Designing a minibinder against the exodeoxyribonuclease 7 small subunit

The target is the small subunit of bacterial exodeoxyribonuclease 7.

Target sequence: MTKRRDVADLTFEQALAELQNIVQKLEEGGLSLEESLALFERGRSLADYCNAQLDQADLRIKYLTSEGEAPFEL

Starting binder sequence: SNNEALKFLLILILILTKKIKEIIEKHRSKLSPKVYEKLKGLVQKSQKIIDREEEKGKFNSEIFASEVEYFLNLIKN

In silico complex, binder last:
Amino acid sequence: MTKRRDVADLTFEQALAELQNIVQKLEEGGLSLEESLALFERGRSLADYCNAQLDQADLRIKYLTSEGEAPFEL
Amino acid sequence: SNNEALKFLLILILILTKKIKEIIEKHRSKLSPKVYEKLKGLVQKSQKIIDREEEKGKFNSEIFASEVEYFLNLIKN
């Protein structure tokens, strides 16, 4: 059994990939109600995290380049 | 049900994909090549999943603006 990591410990890419994997698992079916609800809850948390990360990235890119700094790195 | 959960998460992925596309379009010249290719790859992968689910009839990308806004507000709360 794989232990789930806290969403806050994930990179954006890892969180998005896990969200996509959750969608695939729900589509495949064969899950108990409990499993489906747990995956759904995690998927929501991952999406919320990804959304916040994108908002922060948008602001950082704007401000870094306004100061003439190097291109943005994740 | 699984169908409702699946549709909700697909809408969230669509919203995220749109936001990534907007970052690329808005900031194209400001992104390093590595970041640009990574973001493009993420968009392509997400779009493939969305297109696949649409083809199966599990998801309809015809979403009224109010429905998208409603789901965005749920994330913010």

All structures and outcomes described here are computational predictions, judged at the binding interface, and none is a measurement.

The first design carries N2I, at the start of the binder's first helix, where asparagine makes a hydrogen bond to target S36. The edit is predicted to be harmless but brings no gain, so the starting sequence remains the best design so far. Isoleucine cannot form that bond and only grazes target L26 and S36, which suggests that the bond contributes little.

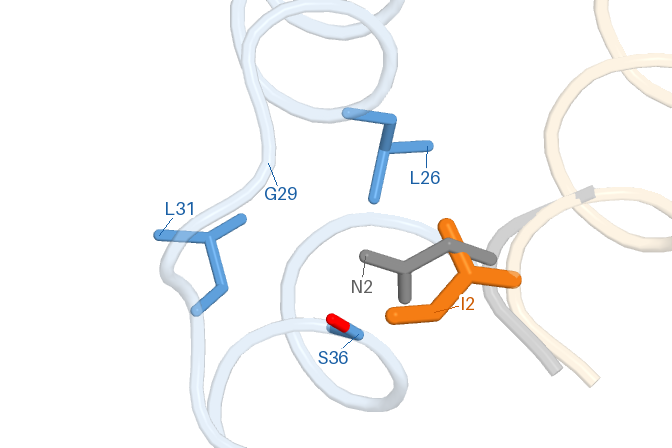
N2I, with the old side chain in gray, the new one in orange, and target L26, G29, L31 and S36 in blue. The close-ups each come from a single predicted structure, whose polar contacts are dashed; the description keeps to bonds found in a majority of the models.

I75V shortens a side chain in the third helix that lightly brushes target N51. The modelled interaction stays about the same, and the edit is set aside. Valine has no consistent contact with the target, but there was probably little to lose.

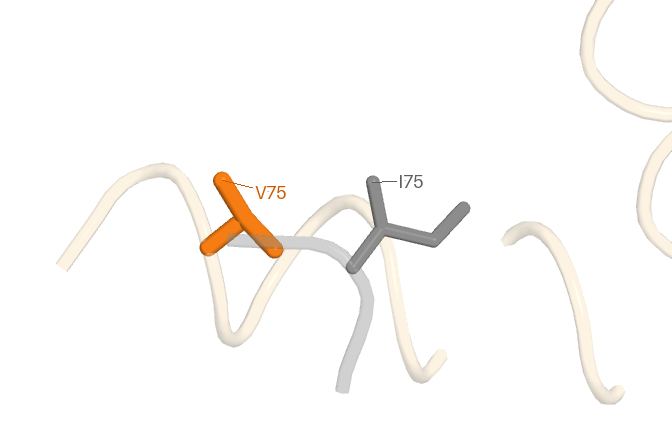
I75V, with the old binder laid onto the new pose and no target residue near enough to draw.

A5K puts a long, positively charged side chain in the first helix, where alanine rests against target F40. By the model, this design is no more or less likely to bind, and alanine stays. Lysine reaches target L37 as well as F40. Any benefit from the extra packing may be offset by the cost of holding a charge near hydrophobic residues.

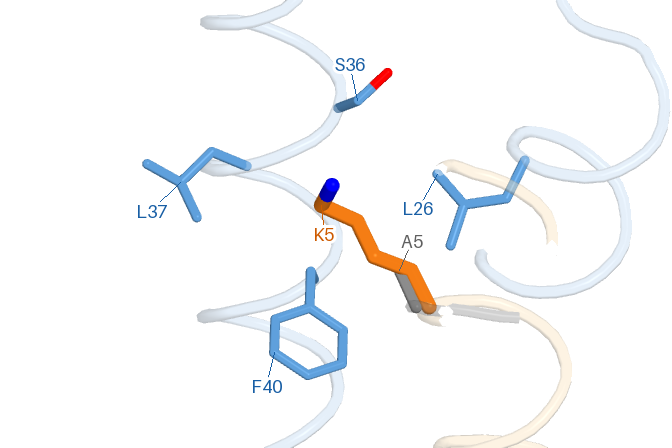
A5K beside target L26, S36, L37 and F40.

L10I exchanges a first-helix leucine, which leans on target V23, for its isomer. Predicted binding is essentially unchanged, so leucine is retained. Isoleucine branches closer to the backbone and only skims V23, a loosening that the interface seems able to absorb.

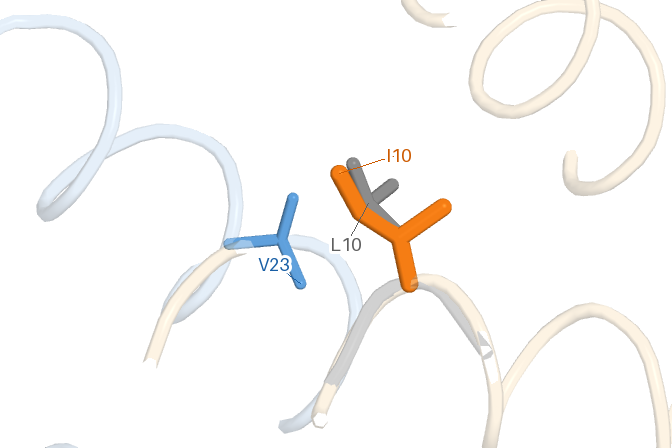
L10I next to target V23.

Farther along the first helix, I23E replaces an isoleucine that lies against target L54. The edit is predicted to be very harmful and is dropped. The model cannot place this binder on the target with confidence, so there are no new contacts to interpret. A plausible cause is that glutamate gives up a hydrophobic contact while bringing negative charge near target D58.

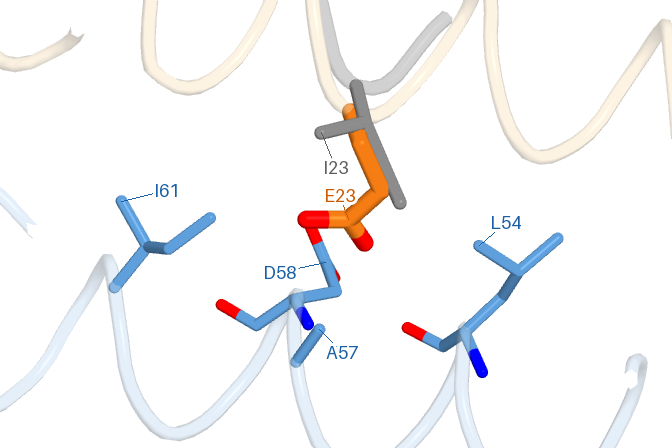
I23E laid onto the earlier design's pose, with target L54, A57, D58 and I61.

A5M returns to the binder alanine that touches target F40. The modelled interaction gets stronger, and this becomes the best design so far, so the following designs carry M5. Methionine keeps the contact with F40 and spreads over target S36 and L37. Since lysine also reaches L37 without a gain, length alone does not seem to be enough. Methionine probably suits the patch because it is both flexible and nonpolar, covering the surface with no charge to accommodate.

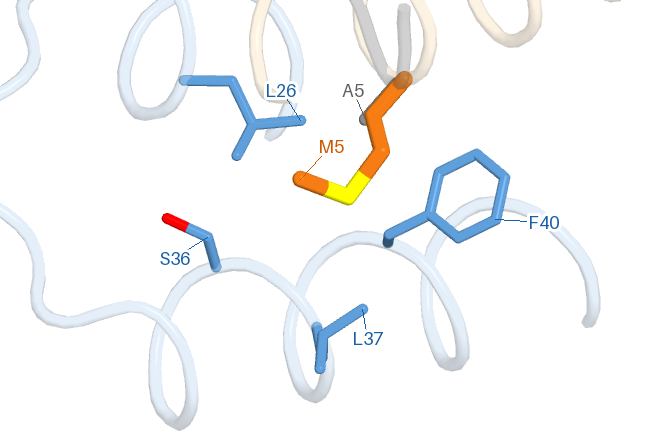
A5M among target L26, S36, L37 and F40.

K30S alters the far end of the first helix. In the best design so far, this lysine lies along target I61 and donates a hydrogen bond to the backbone of target K62. The variant is expected to be a weaker binder and is not kept. Serine makes only glancing contact with target T65 and A70, while elsewhere binder I13 picks up target V23. Serine is probably too short to replace either the hydrocarbon stem or the bonding tip of lysine.

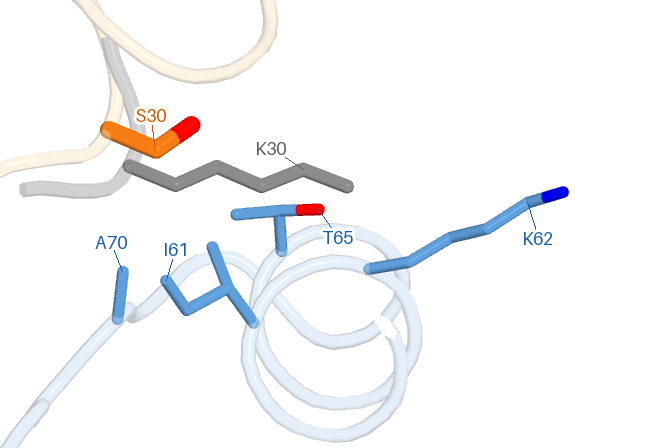
K30S with target I61, K62, T65 and A70.

I23Y introduces an aromatic ring where the binder's isoleucine now meets target L54 and D58. This is predicted to impair binding severely, and isoleucine stays. Tyrosine touches target L54, A57, D58, I61 and F72, but the surrounding interface changes too. Binder V35 loses target F72, binder I13 trades target Q20 for V23, and binder K26 comes near the like charge of target K62. The ring may be too bulky to fit without disturbing its neighbours. Touching more residues does not guarantee a better fit.

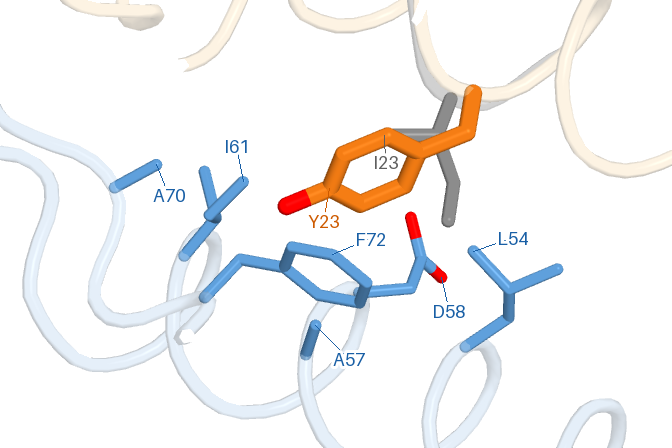
I23Y with target L54, A57, D58, I61 and F72.

L9E places a carboxylate in the first helix, at a leucine nestled among target V23, F40 and G43. The modelled interaction gets much weaker, and the edit is discarded. Glutamate sits against target I22 and F40, where it would have to shed water with no opposite charge to compensate. That cost probably outweighs the contacts gained elsewhere, which include hydrogen bonds to the backbone of target A70 and L74.

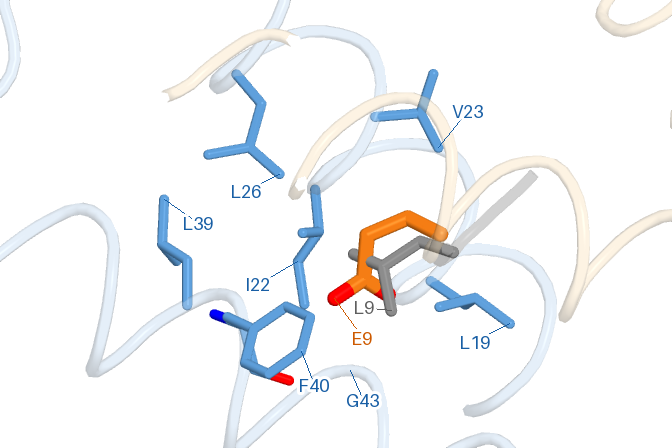
L9E surrounded by target L19, I22, V23, L26, F40 and G43.

In the second helix, K56Q removes the charge from a lysine that touches target E27 and forms a salt bridge with it. The design is expected to bind about as well as the best design so far, which keeps its lysine. Glutamine retains only a faint contact with E27. The bridge may be worth little, as is common when water competes for both charges.

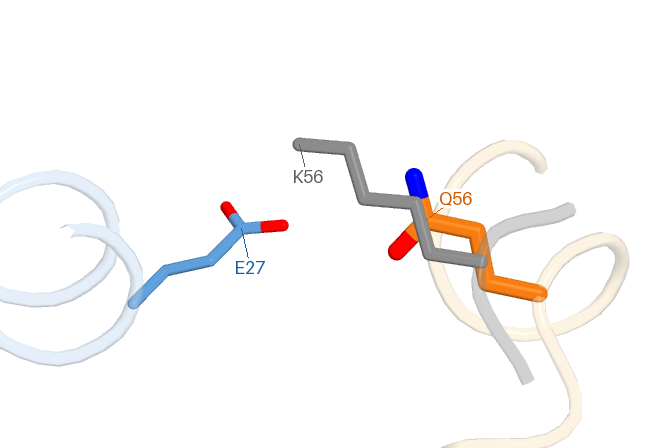
K56Q opposite target E27.

K26P replaces a first-helix lysine that forms a salt bridge with target D58. By the model, the variant is far less likely to bind, and it is rejected. Proline makes no lasting contact with the target. In addition, binder H27 loses its hydrogen bond to target D58, and binder K30 comes away from target I61. Proline lacks the backbone NH that a helix uses for hydrogen bonding, so local distortion may add to the loss of the bridge.

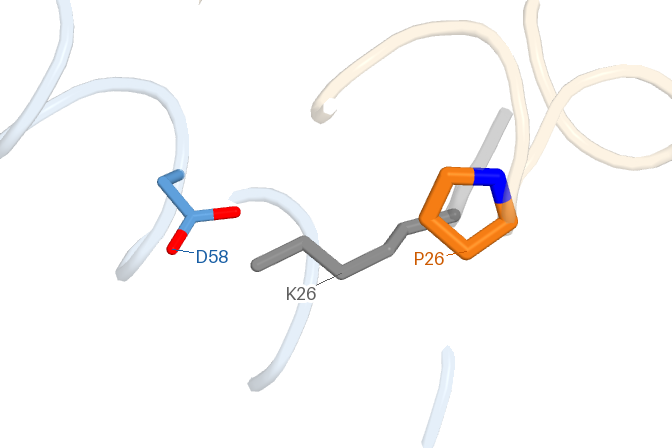
K26P near target D58.

L16P changes the middle of the first helix, where leucine fits against target A47, C50 and N51. The edit is predicted to be harmful and is left behind. Proline only brushes target C50, N51 and L54. Among other shifts, the hydrogen bonds from binder K19 to target N51 and from binder N2 to target S36 disappear. Lost hydrophobic bulk and strain in the helix are both likely contributors, and this design cannot separate them.

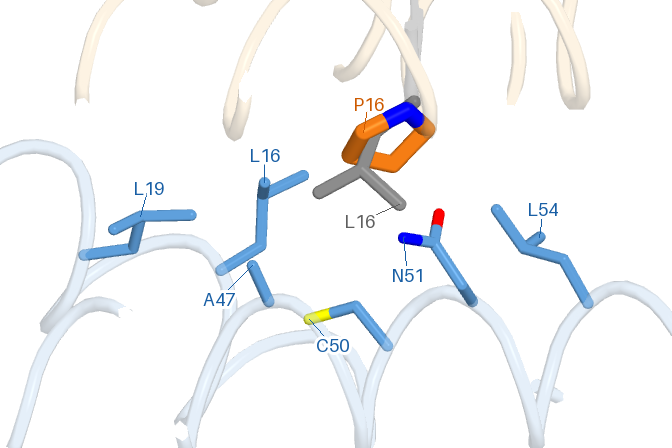
Binder L16P with target A47, C50, N51 and L54.

V35I adds a carbon to a second-helix valine in contact with target F72. The modelled interaction holds roughly level, and valine remains. Although larger, isoleucine has no persistent target contact, and binder L39 also loses its contact with target L74. Both target residues lie in the terminal loop, so these particular contacts may be loose and easily spared.

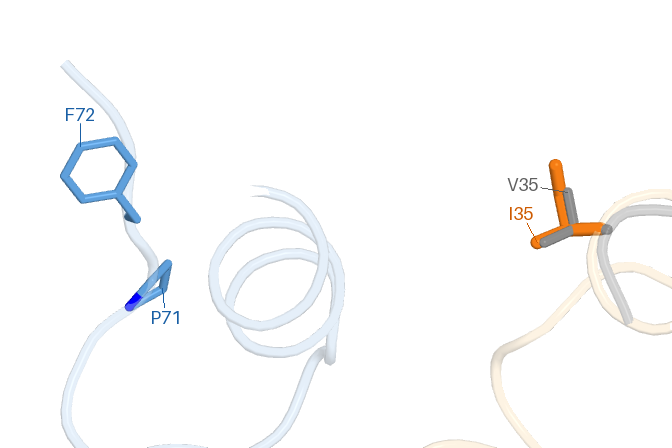
V35I beside target P71 and F72.

One turn along the same helix, K38N edits a lysine that is salt-bridged to target E13. The change is predicted to be harmless, though without benefit, and is not adopted. Asparagine makes a hydrogen bond to E13, so a neutral polar partner appears to serve about as well as a charged one.

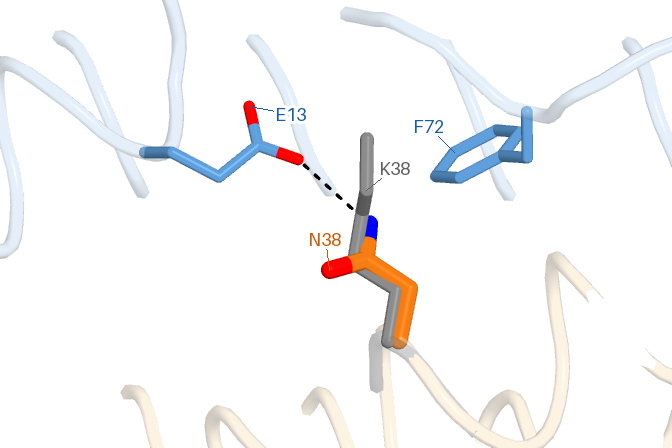
K38N with target E13 and F72.

I13L moves the branch point of a first-helix side chain that sits against target L19 and Q20. It is predicted to improve binding, making A5M+I13L the best design so far. Leucine itself has only light contact with target L16, L19 and Q20, so its own contacts do not explain the gain. The new interactions are in the third helix: binder L72 meets target N51, binder I75 meets target A47, and the backbone of binder L74 forms a hydrogen bond with target R44. Meanwhile, packing is lost between binder L9 and target V23 and between binder K19 and target N51. Leucine may let the binder settle in a way that brings its third helix into play.

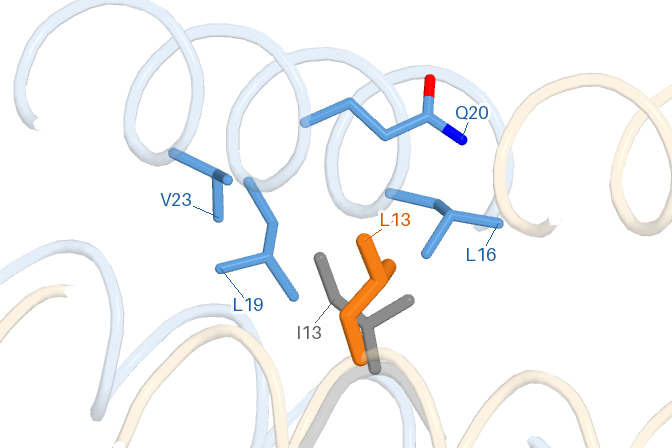
I13L facing target L16, L19, Q20 and V23.

L16F enlarges the binder leucine that contacts target A47, C50 and N51. The result is expected to be a much weaker binder, so leucine stays. Phenylalanine reaches target F12, L16, C50 and L54, with a backbone hydrogen bond to target N51. Although some contacts appear elsewhere, binder I20 loses target F12, binder L10 loses target V23, and binder K45 loses target Q20. The rigid ring seems to compete with I20 for space and to shift the fit of the helices.

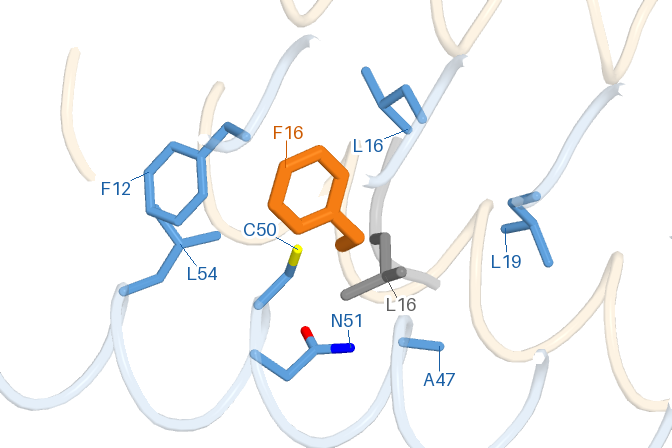
Binder L16F among target F12, L16, A47, C50, N51 and L54.

N77D puts an acidic side chain on the binder's terminal loop residue, which is just within reach of target R44. Binding is predicted to be neither improved nor impaired, and the edit is not carried forward. Aspartate is likewise in marginal contact with R44. Opposite charges probably gain little when a mobile chain end does not hold them together.

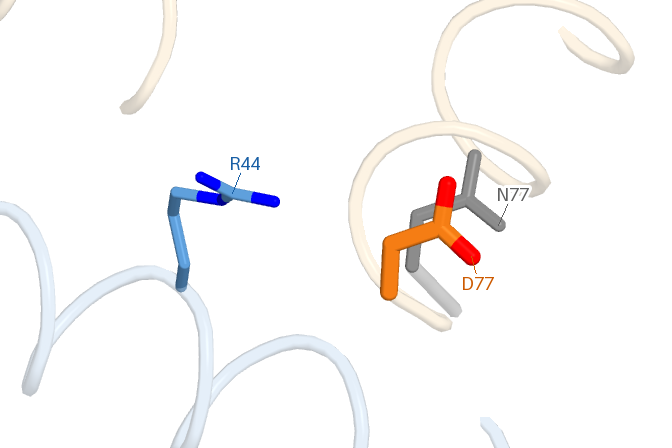
N77D near target R44.

L6V trims a first-helix leucine that lies across target V23 and E27. The modelled interaction gets weaker, and leucine is retained. Valine touches target L26 and E27 but leaves V23. The third-helix contacts that arrived with I13L also vanish, while binder L9 returns to target V23 and binder K19 again lies against target N51. This reversal suggests that the longer side chain at position 6 helps support the arrangement that engages the third helix.

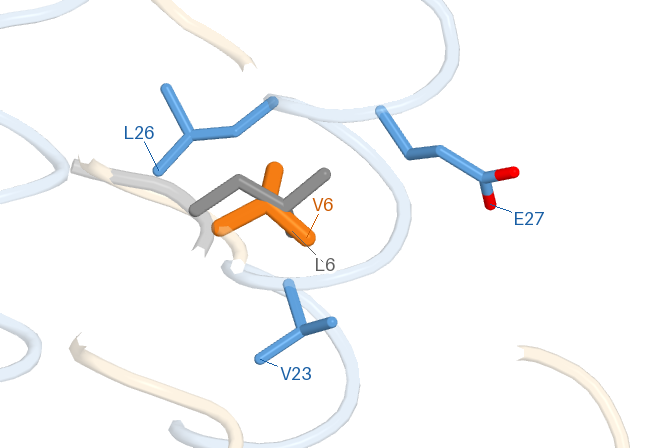
L6V with target V23, L26 and E27.

The best design overall is A5M+I13L. It is expected to be a much stronger binder than the starting design, and its interface is predicted with confidence.

Final binder sequence: SNNEMLKFLLILLLILTKKIKEIIEKHRSKLSPKVYEKLKGLVQKSQKIIDREEEKGKFNSEIFASEVEYFLNLIKN

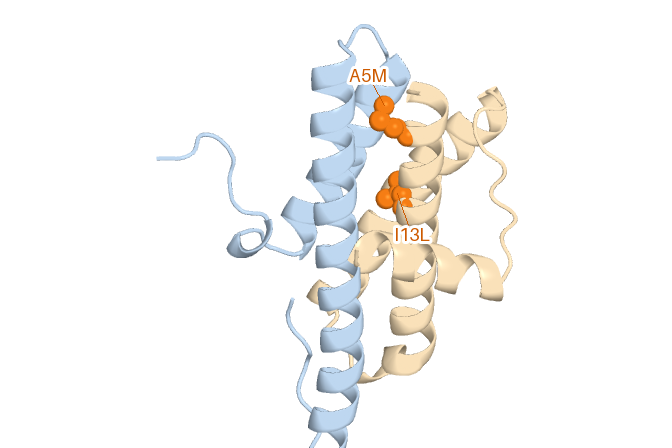
The whole final complex, with the target in pale blue, the binder in pale orange, and the side chains from A5M+I13L as orange spheres.

Against this target, the predictions favor a binder whose first helix presents a long hydrophobic face. At one end, binder M5, L6, F8 and L9 cover the region around target V23, L37 and F40. Farther along, binder L12, L16, I20 and I23 meet target F12, A47, C50 and L54. Position 5 does best with a long, flexible, uncharged side chain. Among the residues tried, leucine is preferred at positions 6, 9, 13 and 16, and isoleucine at 23. The leucines at 6 and 13 may also help the third helix reach target R44, A47 and N51.

Polar side chains border this face in the model. Binder K19 pairs with target N51 and D55, binder K26 and H27 with target D58, and position 30 favors lysine, long enough to lie along target I61, over serine. The second-helix salt bridges from positions 38 and 56 can each be given up with little predicted effect, and conservative edits at 10, 35, 75 and 77 are tolerated. The predictions argue against negative charge at 9 or 23, aromatic bulk at 16 or 23, shorter side chains at 6 or 30, and proline within the first helix.